The target is Importin 13: MSPLTPPLGVLACSLQTELLPHCGDIPRVGQVVQEDGKLLLQAVLEAIGGQSSRSLMDQFADVLFSLNKHCFALLTVWLKEVLQPPGFPSSRVSAEQKETFSQQILRERVNKRRVKEIVKEFTLLCRGLHGTEYAAEY

The starting antibody Fv, numbered sequentially along each chain: VH: EVQLVQSGAEVKKPGASVKVSCKASGYTFTSYYIYWVRQAPGQGLEWIGEIDIGDDEKNFNEKFKSRATLTVDTSTSTAYLELSSLRSEDTAVYYCARSFDDFYWGQGTLVTVSS VL: DIQMTQSPSSLSASVGDRVTITCKASQNIDSSLAWFQQKPGKAPKGLIRSAYILQSGVPSRFSGSGSGTDFTLTISSLQPEDFATYYCQQSDSSVMTFGQGTKVEIK

Computed backbone of the complex, before any changes:
Amino acid sequence: MSPLTPPLGVLACSLQTELLPHCGDIPRVGQVVQEDGKLLLQAVLEAIGGQSSRSLMDQFADVLFSLNKHCFALLTVWLKEVLQPPGFPSSRVSAEQKETFSQQILRERVNKRRVKEIVKEFTLLCRGLHGTEYAAEY
Amino acid sequence: EVQLVQSGAEVKKPGASVKVSCKASGYTFTSYYIYWVRQAPGQGLEWIGEIDIGDDEKNFNEKFKSRATLTVDTSTSTAYLELSSLRSEDTAVYYCARSFDDFYWGQGTLVTVSS
Amino acid sequence: DIQMTQSPSSLSASVGDRVTITCKASQNIDSSLAWFQQKPGKAPKGLIRSAYILQSGVPSRFSGSGSGTDFTLTISSLQPEDFATYYCQQSDSSVMTFGQGTKVEIK
């Protein structure tokens, strides 16, 4: 039920940045997503707001961190565009919470642990689990 | 509920190594970081480093990076700090802690380094 | 490393007093700050995370505020069990750091 597998998400983002000037070594696993990183971002956020396994949170954080590292200027625009619609990625998050999430992600250029924390908190907000006993499962 | 239980006190000679264990229960071990902190007698808290249990990523205070090793055994939900080349100034209580949302701390492990 | 400076180093107060402790970061840490309480001979206890979020089971007389570089822990009405040392900690950097501590003593 996950819209993305972690290896595919990481591979797709790295391929986009490596087609421009620099190559990294990204193992190719499963379906290659060869479209722009905006579709990847949308799929990750949809998974955060949906029913995807909590075990995928680190992989979602890795995708966001990689997009921020390799696609920063584009990510700035993509976050605004993808999060603009009301009710996406969840009806439980306000426009203010989405803006806070965007600014927190964009600020974190080197600290991957912080990106993981930001993603986990946003996931809990999207799923109505923030401050509940179920938060410990994430 | 959430508990972190550490191994017992240790007495070591300078130059030796010590390995402190931290057994976690009451939560999904692989979904959190464990970090390590020490406190010398009469002093404040000093962060040593952390490990992401889920992907084995680690961060260290540079002061300890060459001497500290962080490992985990997911089958027993146990994290370990090993500190090598011990000196008298390494005498401290060593704590493990789970971070992320609410913080939970182990009871501490006194390590005494004396000649 | 991000330096965390607490003020005051110690204070004396009476039961019922409003107590304010500050923590200053050497650079912007947004709201990536936690507060801990430690009693003699005991492990630290989490009070507040993300500058203002109370940990489960922490009394509502504790509150945190601030963002950027300046942060405050407030105890609205000091109780006998609140005499302890308090530490702030930043988690913005991949290398976490603590403030030096503030000891709250009985006047």
């Amino acid at each position: 039920m996950s819209p993305l597998t972690p290896p595919l998400g990481v591979l797709a983002c790295s391929l986009q940045t490596e087609l421009l000037p620099h190559c990294g070594d990204i193992p190719r696993v499963g379906q290659v997503v060869q479209e722009d990183g905006k579709l990847l971002l949308q799929a990750v956020l949809e998974a955060i707001g949906g029913q995807s396994s909590r075990s995928l949170m680190d992989q979602f954080a890795d995708v966001l961190f990689s997009l921020n590292k390799h696609c920063f200027a584009l990510l700035t625009v993509w976050l605004k565009e993808v999060l603009q619609p009301p009710g996406f990625p969840s009806s439980r998050v306000s426009a203010e919470q989405k803006e806070t999430f965007s600014q927190q992600i964009l600020r974190e250029r080197v600290n991957k642990r912080r990106v993981k924390e930001i993603v986990k908190e946003f996931t809990l907000l999207c799923r109505g689990l923030h401050g509940t006993e179920y938060a410990a499962e994430y | 509920e959430v508990q972190l239980v550490q191994s017992g006190a240790e007495v070591k000679k300078p130059g030796a190594s010590v390995k402190v264990s931290c057994k976690a229960s009451g939560y999904t071990f692989t979904s959190y970081y464990i970090y390590w902190v020490r406190q010398a007698p009469g002093q404040g808290l000093e962060w040593i480093g952390e490990i992401d249990i889920g992907d084995d990523e680690k961060n260290f205070n540079e002061k300890f990076k060459s001497r500290a090793t962080l490992t985990v055994d997911t089958s027993t939900s146990t994290a370990y700090l090993e500190l090598s080349s011990l000196r008298s100034e390494d005498t401290a209580v060593y704590y493990c802690a789970r971070s992320f949302d609410d913080f939970y701390w182990g009871q501490g492990t006194l390590v005494t380094v004396s000649s | 490393d991000i330096q965390m400076t607490q003020s005051p180093s110690s204070l004396s107060a009476s039961v019922g007093d409003r107590v304010t402790i500050t923590c200053k970061a050497s650079q912007n840490i947004d709201s990536s700050l936690a507060w801990f309480q430690q009693k003699p001979g005991k492990a630290p206890k989490g009070l507040i995370r993300s500058a203002y979020i109370l940990q489960s089971g922490v009394p509502s007389r504790f509150s945190g505020s601030g963002s950027g570089t300046d942060f405050t822990l407030t105890i609205s009405s000091l109780q006998p069990e609140d005499f302890a040392t308090y530490y702030c900690q930043q988690s913005d950097s991949s290398v976490m750091t603590f403030g030096q501590g503030t000891k709250v003593e009985i006047k």

Every structure and binding outcome here is a computed prediction, not a measurement.

## Mutant 1

Problem: Would heavy-chain S31D + light-chain S32A + light-chain S94T likely compromise the binder's hold?

Solution: Unlikely; the hold would probably tighten greatly. The starting design has no reliable pose, whereas now light-chain A32 rests against target R114, light-chain T94 meets target N111, and heavy-chain D31 grazes target R54. No single edit can be credited, and all three carry forward.

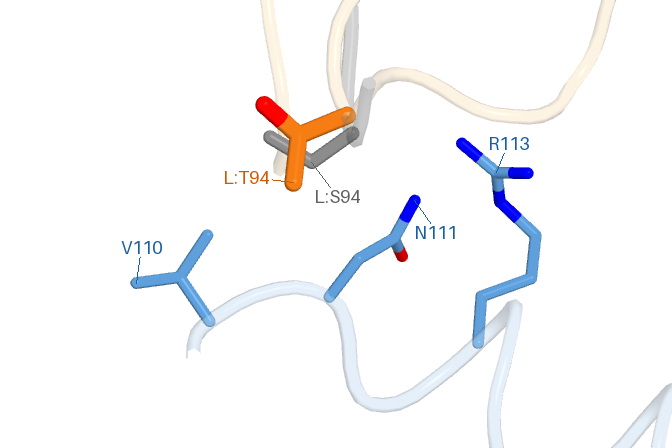
Light-chain S94T near target V110, N111 and R113, with the old side chain gray, the new orange and the target's residues blue. Only one of the repeated predictions is pictured each time, with dashes for its possible hydrogen bonds; the description keeps to bonds found in a majority of the models.

## Mutant 2

Problem: Is the heavy-chain E57R mutant predicted to bind more strongly than the best design so far?

Solution: No, it appears to bind far more weakly. The glutamate forms a salt bridge with target K112, while the mutant cannot be placed reliably. Arginine probably turns attraction into repulsion.

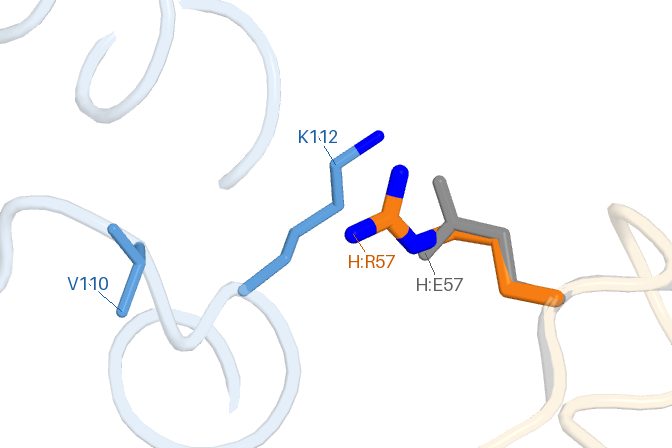
Heavy-chain E57R, overlaid on the earlier pose, near target V110 and K112.

## Mutant 3

Problem: If we introduce light-chain R49Y + S91F, should we expect improvement?

Solution: No, expect a steep decline. Light-chain framework residue R49 pairs with target E121, despite lying near target K120, and light-chain S91 makes a backbone hydrogen bond with target R113. No dependable pose remains, perhaps through lost charge or added bulk.

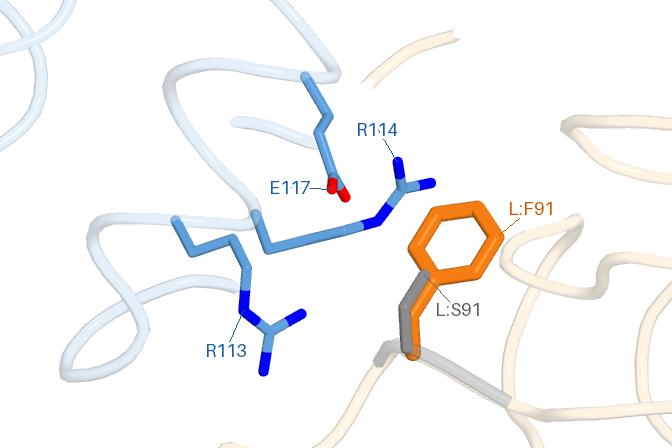
Light-chain S91F near target R113, R114 and E117.

## Mutant 4

Problem: Would heavy-chain E50K + light-chain S91Y likely compromise the hold?

Solution: Yes, probably severely. Heavy-chain E50 forms a salt bridge with target R113, which also shares a backbone hydrogen bond with light-chain S91. The mutant's placement is uncertain: lysine may repel that arginine, and tyrosine may crowd it.

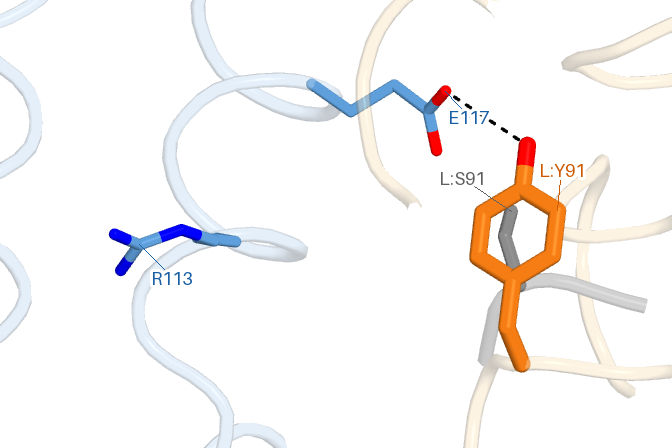
Light-chain S91Y near target R113 and E117.

## Mutant 5

Problem: Is the light-chain D92K mutant predicted to bind more strongly?

Solution: Yes, it appears to. In CDR-L3, aspartate pairs with target R107 but sits beside the like-charged E108. Lysine pairs with E108 instead and keeps the backbone hydrogen bond to target N111, plausibly relieving repulsion. The edit carries forward.

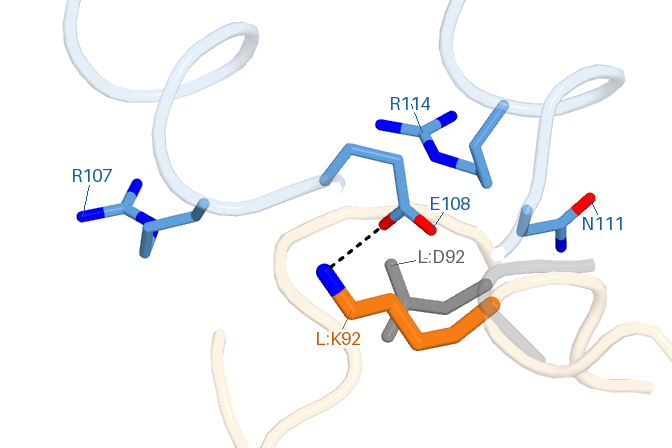
Light-chain D92K near target R107, E108 and N111.

## Mutant 6

Problem: If we introduce heavy-chain E50W, should we expect improvement?

Solution: No, expect a large decline. Tryptophan is bulky and cannot replace the salt bridge to target R113, and no convincing pose emerges. This lone edit suggests that the glutamate's charge, size or both matter.

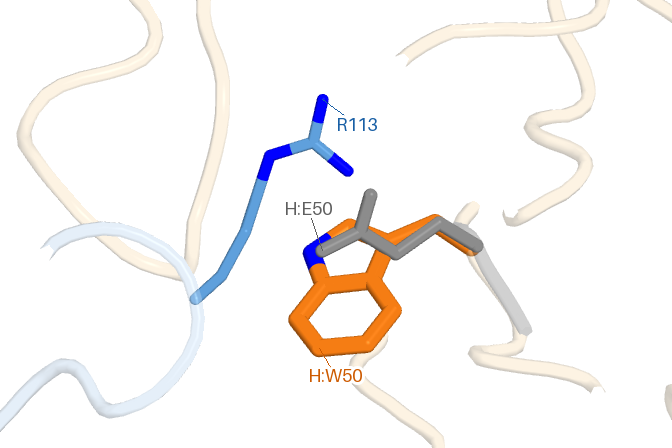
Heavy-chain E50W, overlaid on the earlier pose, near target R113.

## Mutant 7

Problem: Would heavy-chain I53P + light-chain I53T likely loosen the hold?

Solution: Unlikely; it probably stays about the same. Heavy-chain position 53 has no consistent target contact either way. Light-chain position 53 trades packing against target G131 for a hydrogen bond to target H130, and the pose shifts. Neither edit is kept.

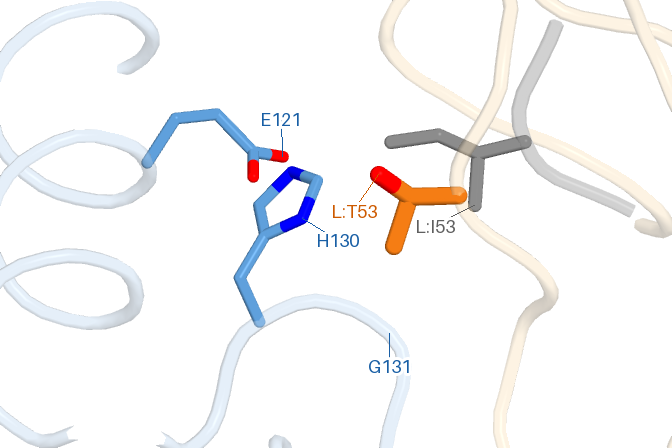
Light-chain I53T near target E121, H130 and G131.

## Mutant 8

Problem: Is the light-chain D30N mutant predicted to bind more strongly?

Solution: No, it appears much weaker. This CDR-L1 aspartate forms a salt bridge with target R107, and without it the pose becomes uncertain. Asparagine is similar in size but neutral, so the charge probably matters.

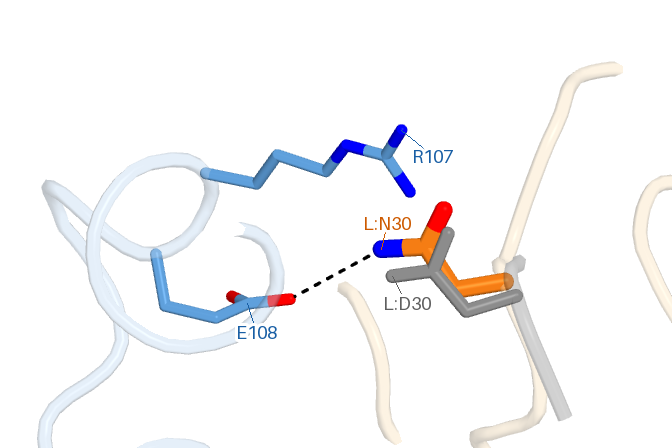
Light-chain D30N near target R107 and E108.

## Mutant 9

Problem: Should we expect heavy-chain D52N + heavy-chain F100Y + light-chain T94D to improve the binder?

Solution: No, expect a sharp decline. Beforehand, heavy-chain D52 pairs with target K116, heavy-chain F100 lies against target K116, E117 and Y134, and light-chain T94 touches target N111. The mutant has no trustworthy pose, and the blame cannot be apportioned.

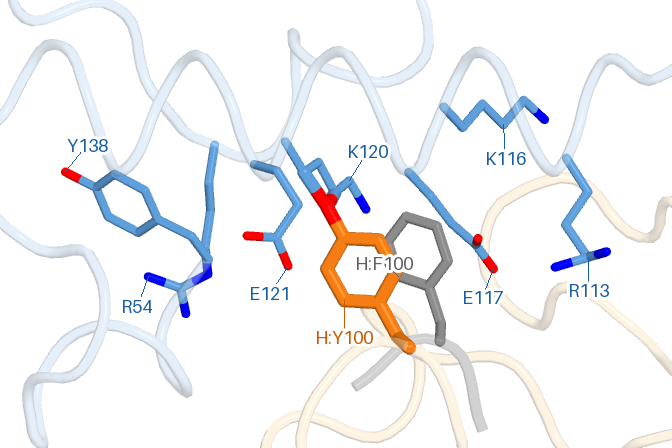
Heavy-chain F100Y near target R113, K116, E117 and K120.

## Mutant 10

Problem: Would heavy-chain D52I + S99A likely compromise the hold?

Solution: Yes, it likely would. Heavy-chain D52 forms a salt bridge with target K116, and heavy-chain S99 hydrogen-bonds to target R113. Isoleucine only brushes those residues and alanine makes no lasting contact. New bonds elsewhere apparently do not compensate.

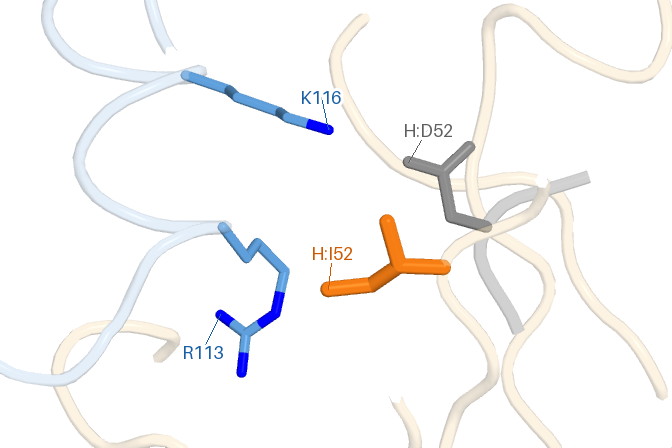
Heavy-chain D52I near target R113 and K116.

## Mutant 11

Problem: Is the heavy-chain D31E + light-chain Y52H + light-chain K92R mutant predicted to bind more strongly?

Solution: No, it appears comparable. Heavy-chain position 31 moves its contacts from target R54 to S55 and K120, while light-chain position 52 largely releases target H130. Light-chain R92 preserves the salt bridge to target E108, suggesting that either positive side chain serves. None of these edits is kept.

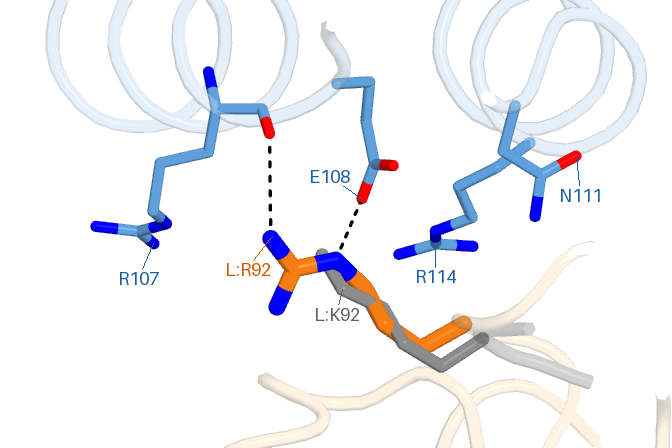
Light-chain K92R near target R107, E108 and N111.

## Mutant 12

Problem: If we introduce heavy-chain D55S + E57K + Y104R, should we expect improvement?

Solution: No, expect a major decline. Heavy-chain positions 55 and 57 lose their salt bridges to target K116 and K112, respectively, and the new lysine only skims target V110. Heavy-chain position 104 loses a faint contact with target E133, and the binder shifts. Removing acids opposite lysines is a plausible cause.

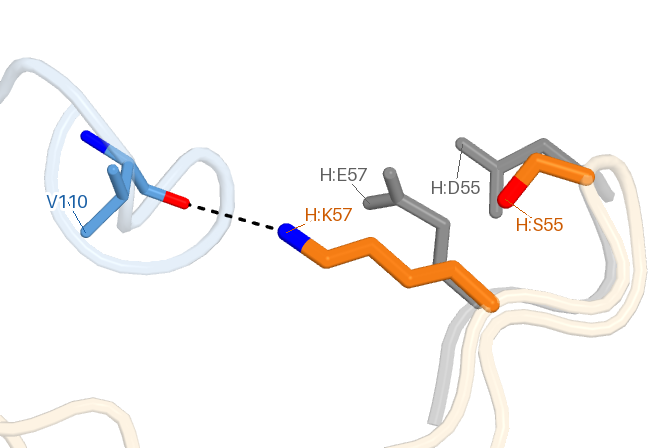
Heavy-chain D55S + E57K near target V110, with the old binder overlaid on the new pose.

## Mutant 13

Problem: Would heavy-chain G54K + D101E likely compromise the hold?

Solution: Unlikely; it would probably become far tighter. Where glycine makes no stable contact, heavy-chain K54 pairs with target D58 and hydrogen-bonds to the backbone of target S55. Heavy-chain D101 engages target K120 and Y134 but lies against the like-charged E133; the longer glutamate pairs with target R54 instead. Either edit or both may explain the gain, and both carry forward.

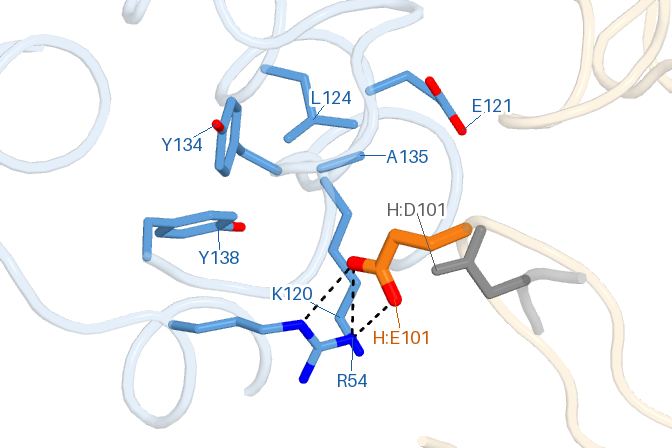
Heavy-chain D101E near target R54, K120 and Y134.

## Mutant 14

Problem: Is the light-chain S91N + K92E + T94N mutant predicted to bind more strongly?

Solution: No, it appears far weaker than the best design so far. Light-chain E92 gains a salt bridge to target R114 but probably repels target E108, the lysine's former partner. Light-chain positions 91 and 94 also lose backbone hydrogen bonds to target N111 and R113, respectively.

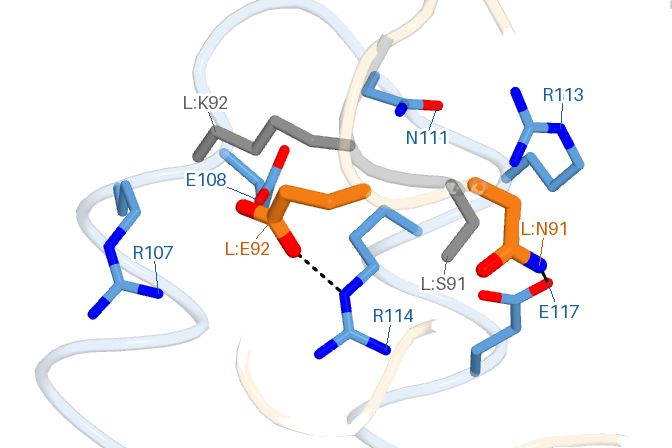
Light-chain S91N + K92E near target E108, N111, R113 and R114.

## Mutant 15

Problem: If we introduce light-chain D30E + K92V, should we expect improvement?

Solution: No, expect a large decline. Light-chain E30 retains the pairing with target R107 and adds contacts with target Q104 and R114, but valine forfeits the salt bridge to target E108. Heavy-chain D31 also loses its bridge to target R54. These losses may outweigh the gains.

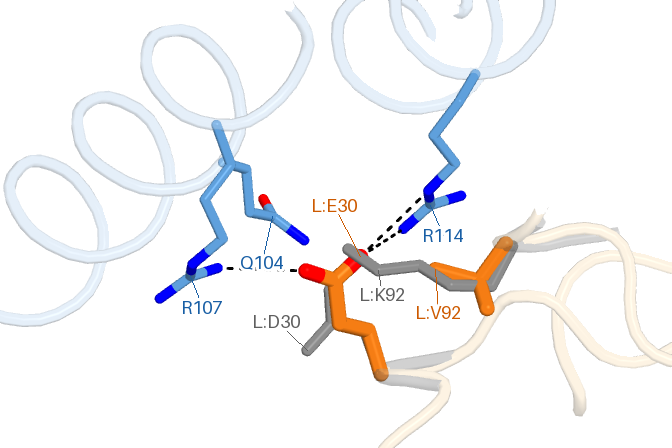
Light-chain D30E + K92V near target Q104, R107 and R114, with the old binder overlaid on the new pose.

## Mutant 16

Problem: Would heavy-chain F100E likely compromise the hold?

Solution: Yes, it would likely weaken. This CDR-H3 phenylalanine nestles against target R113, K116, E117 and K120. Glutamate offers only a salt bridge to target K116, and the pose moves. Broad packing seems more valuable here than another charge pair.

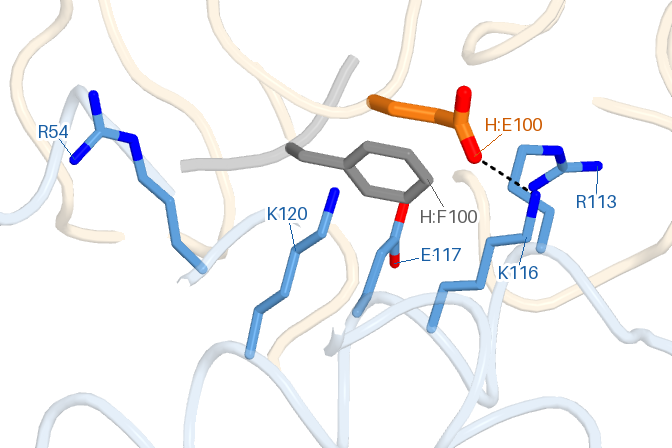
Heavy-chain F100E near target R113, K116, E117 and K120.

## What the predictions favor

The best design overall, predicted to bind far better than the start, carries heavy-chain S31D + G54K + D101E and light-chain S32A + D92K + S94T: VH: EVQLVQSGAEVKKPGASVKVSCKASGYTFTDYYIYWVRQAPGQGLEWIGEIDIKDDEKNFNEKFKSRATLTVDTSTSTAYLELSSLRSEDTAVYYCARSFEDFYWGQGTLVTVSS VL: DIQMTQSPSSLSASVGDRVTITCKASQNIDSALAWFQQKPGKAPKGLIRSAYILQSGVPSRFSGSGSGTDFTLTISSLQPEDFATYYCQQSKSTVMTFGQGTKVEIK

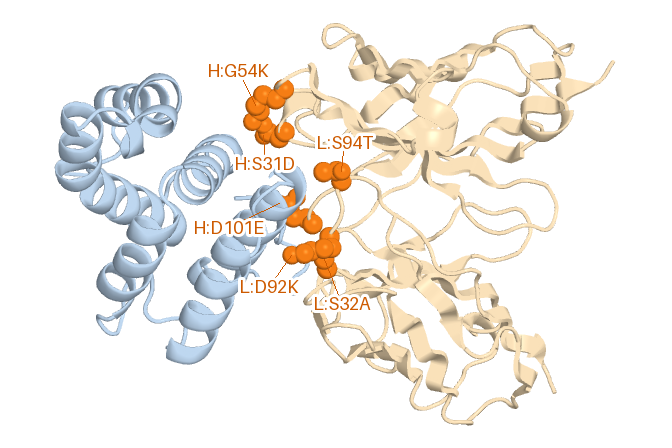
The final complex, with the target pale blue, the binder pale orange and side chains that differ from the start as orange spheres.

The predictions favor acids facing the target's positive helical surface. Heavy-chain E50, D52 and E57 meet target R113, K116 and K112, respectively, heavy-chain D31 and E101 meet target R54, and light-chain D30 meets target R107. The acidic spots favor the reverse: lysine, or perhaps arginine, at light-chain 92 for target E108, and probably lysine at heavy-chain 54 for target D58.

Heavy-chain F100 supplies aromatic packing, while the small light-chain residues S91, S93 and T94 make backbone hydrogen bonds around target N111 and R113. The predictions argue against neutralizing or reversing the paired charges, or replacing the phenylalanine with an acid. Aromatic bulk at light-chain 91 also looks risky, although it appears only alongside other edits.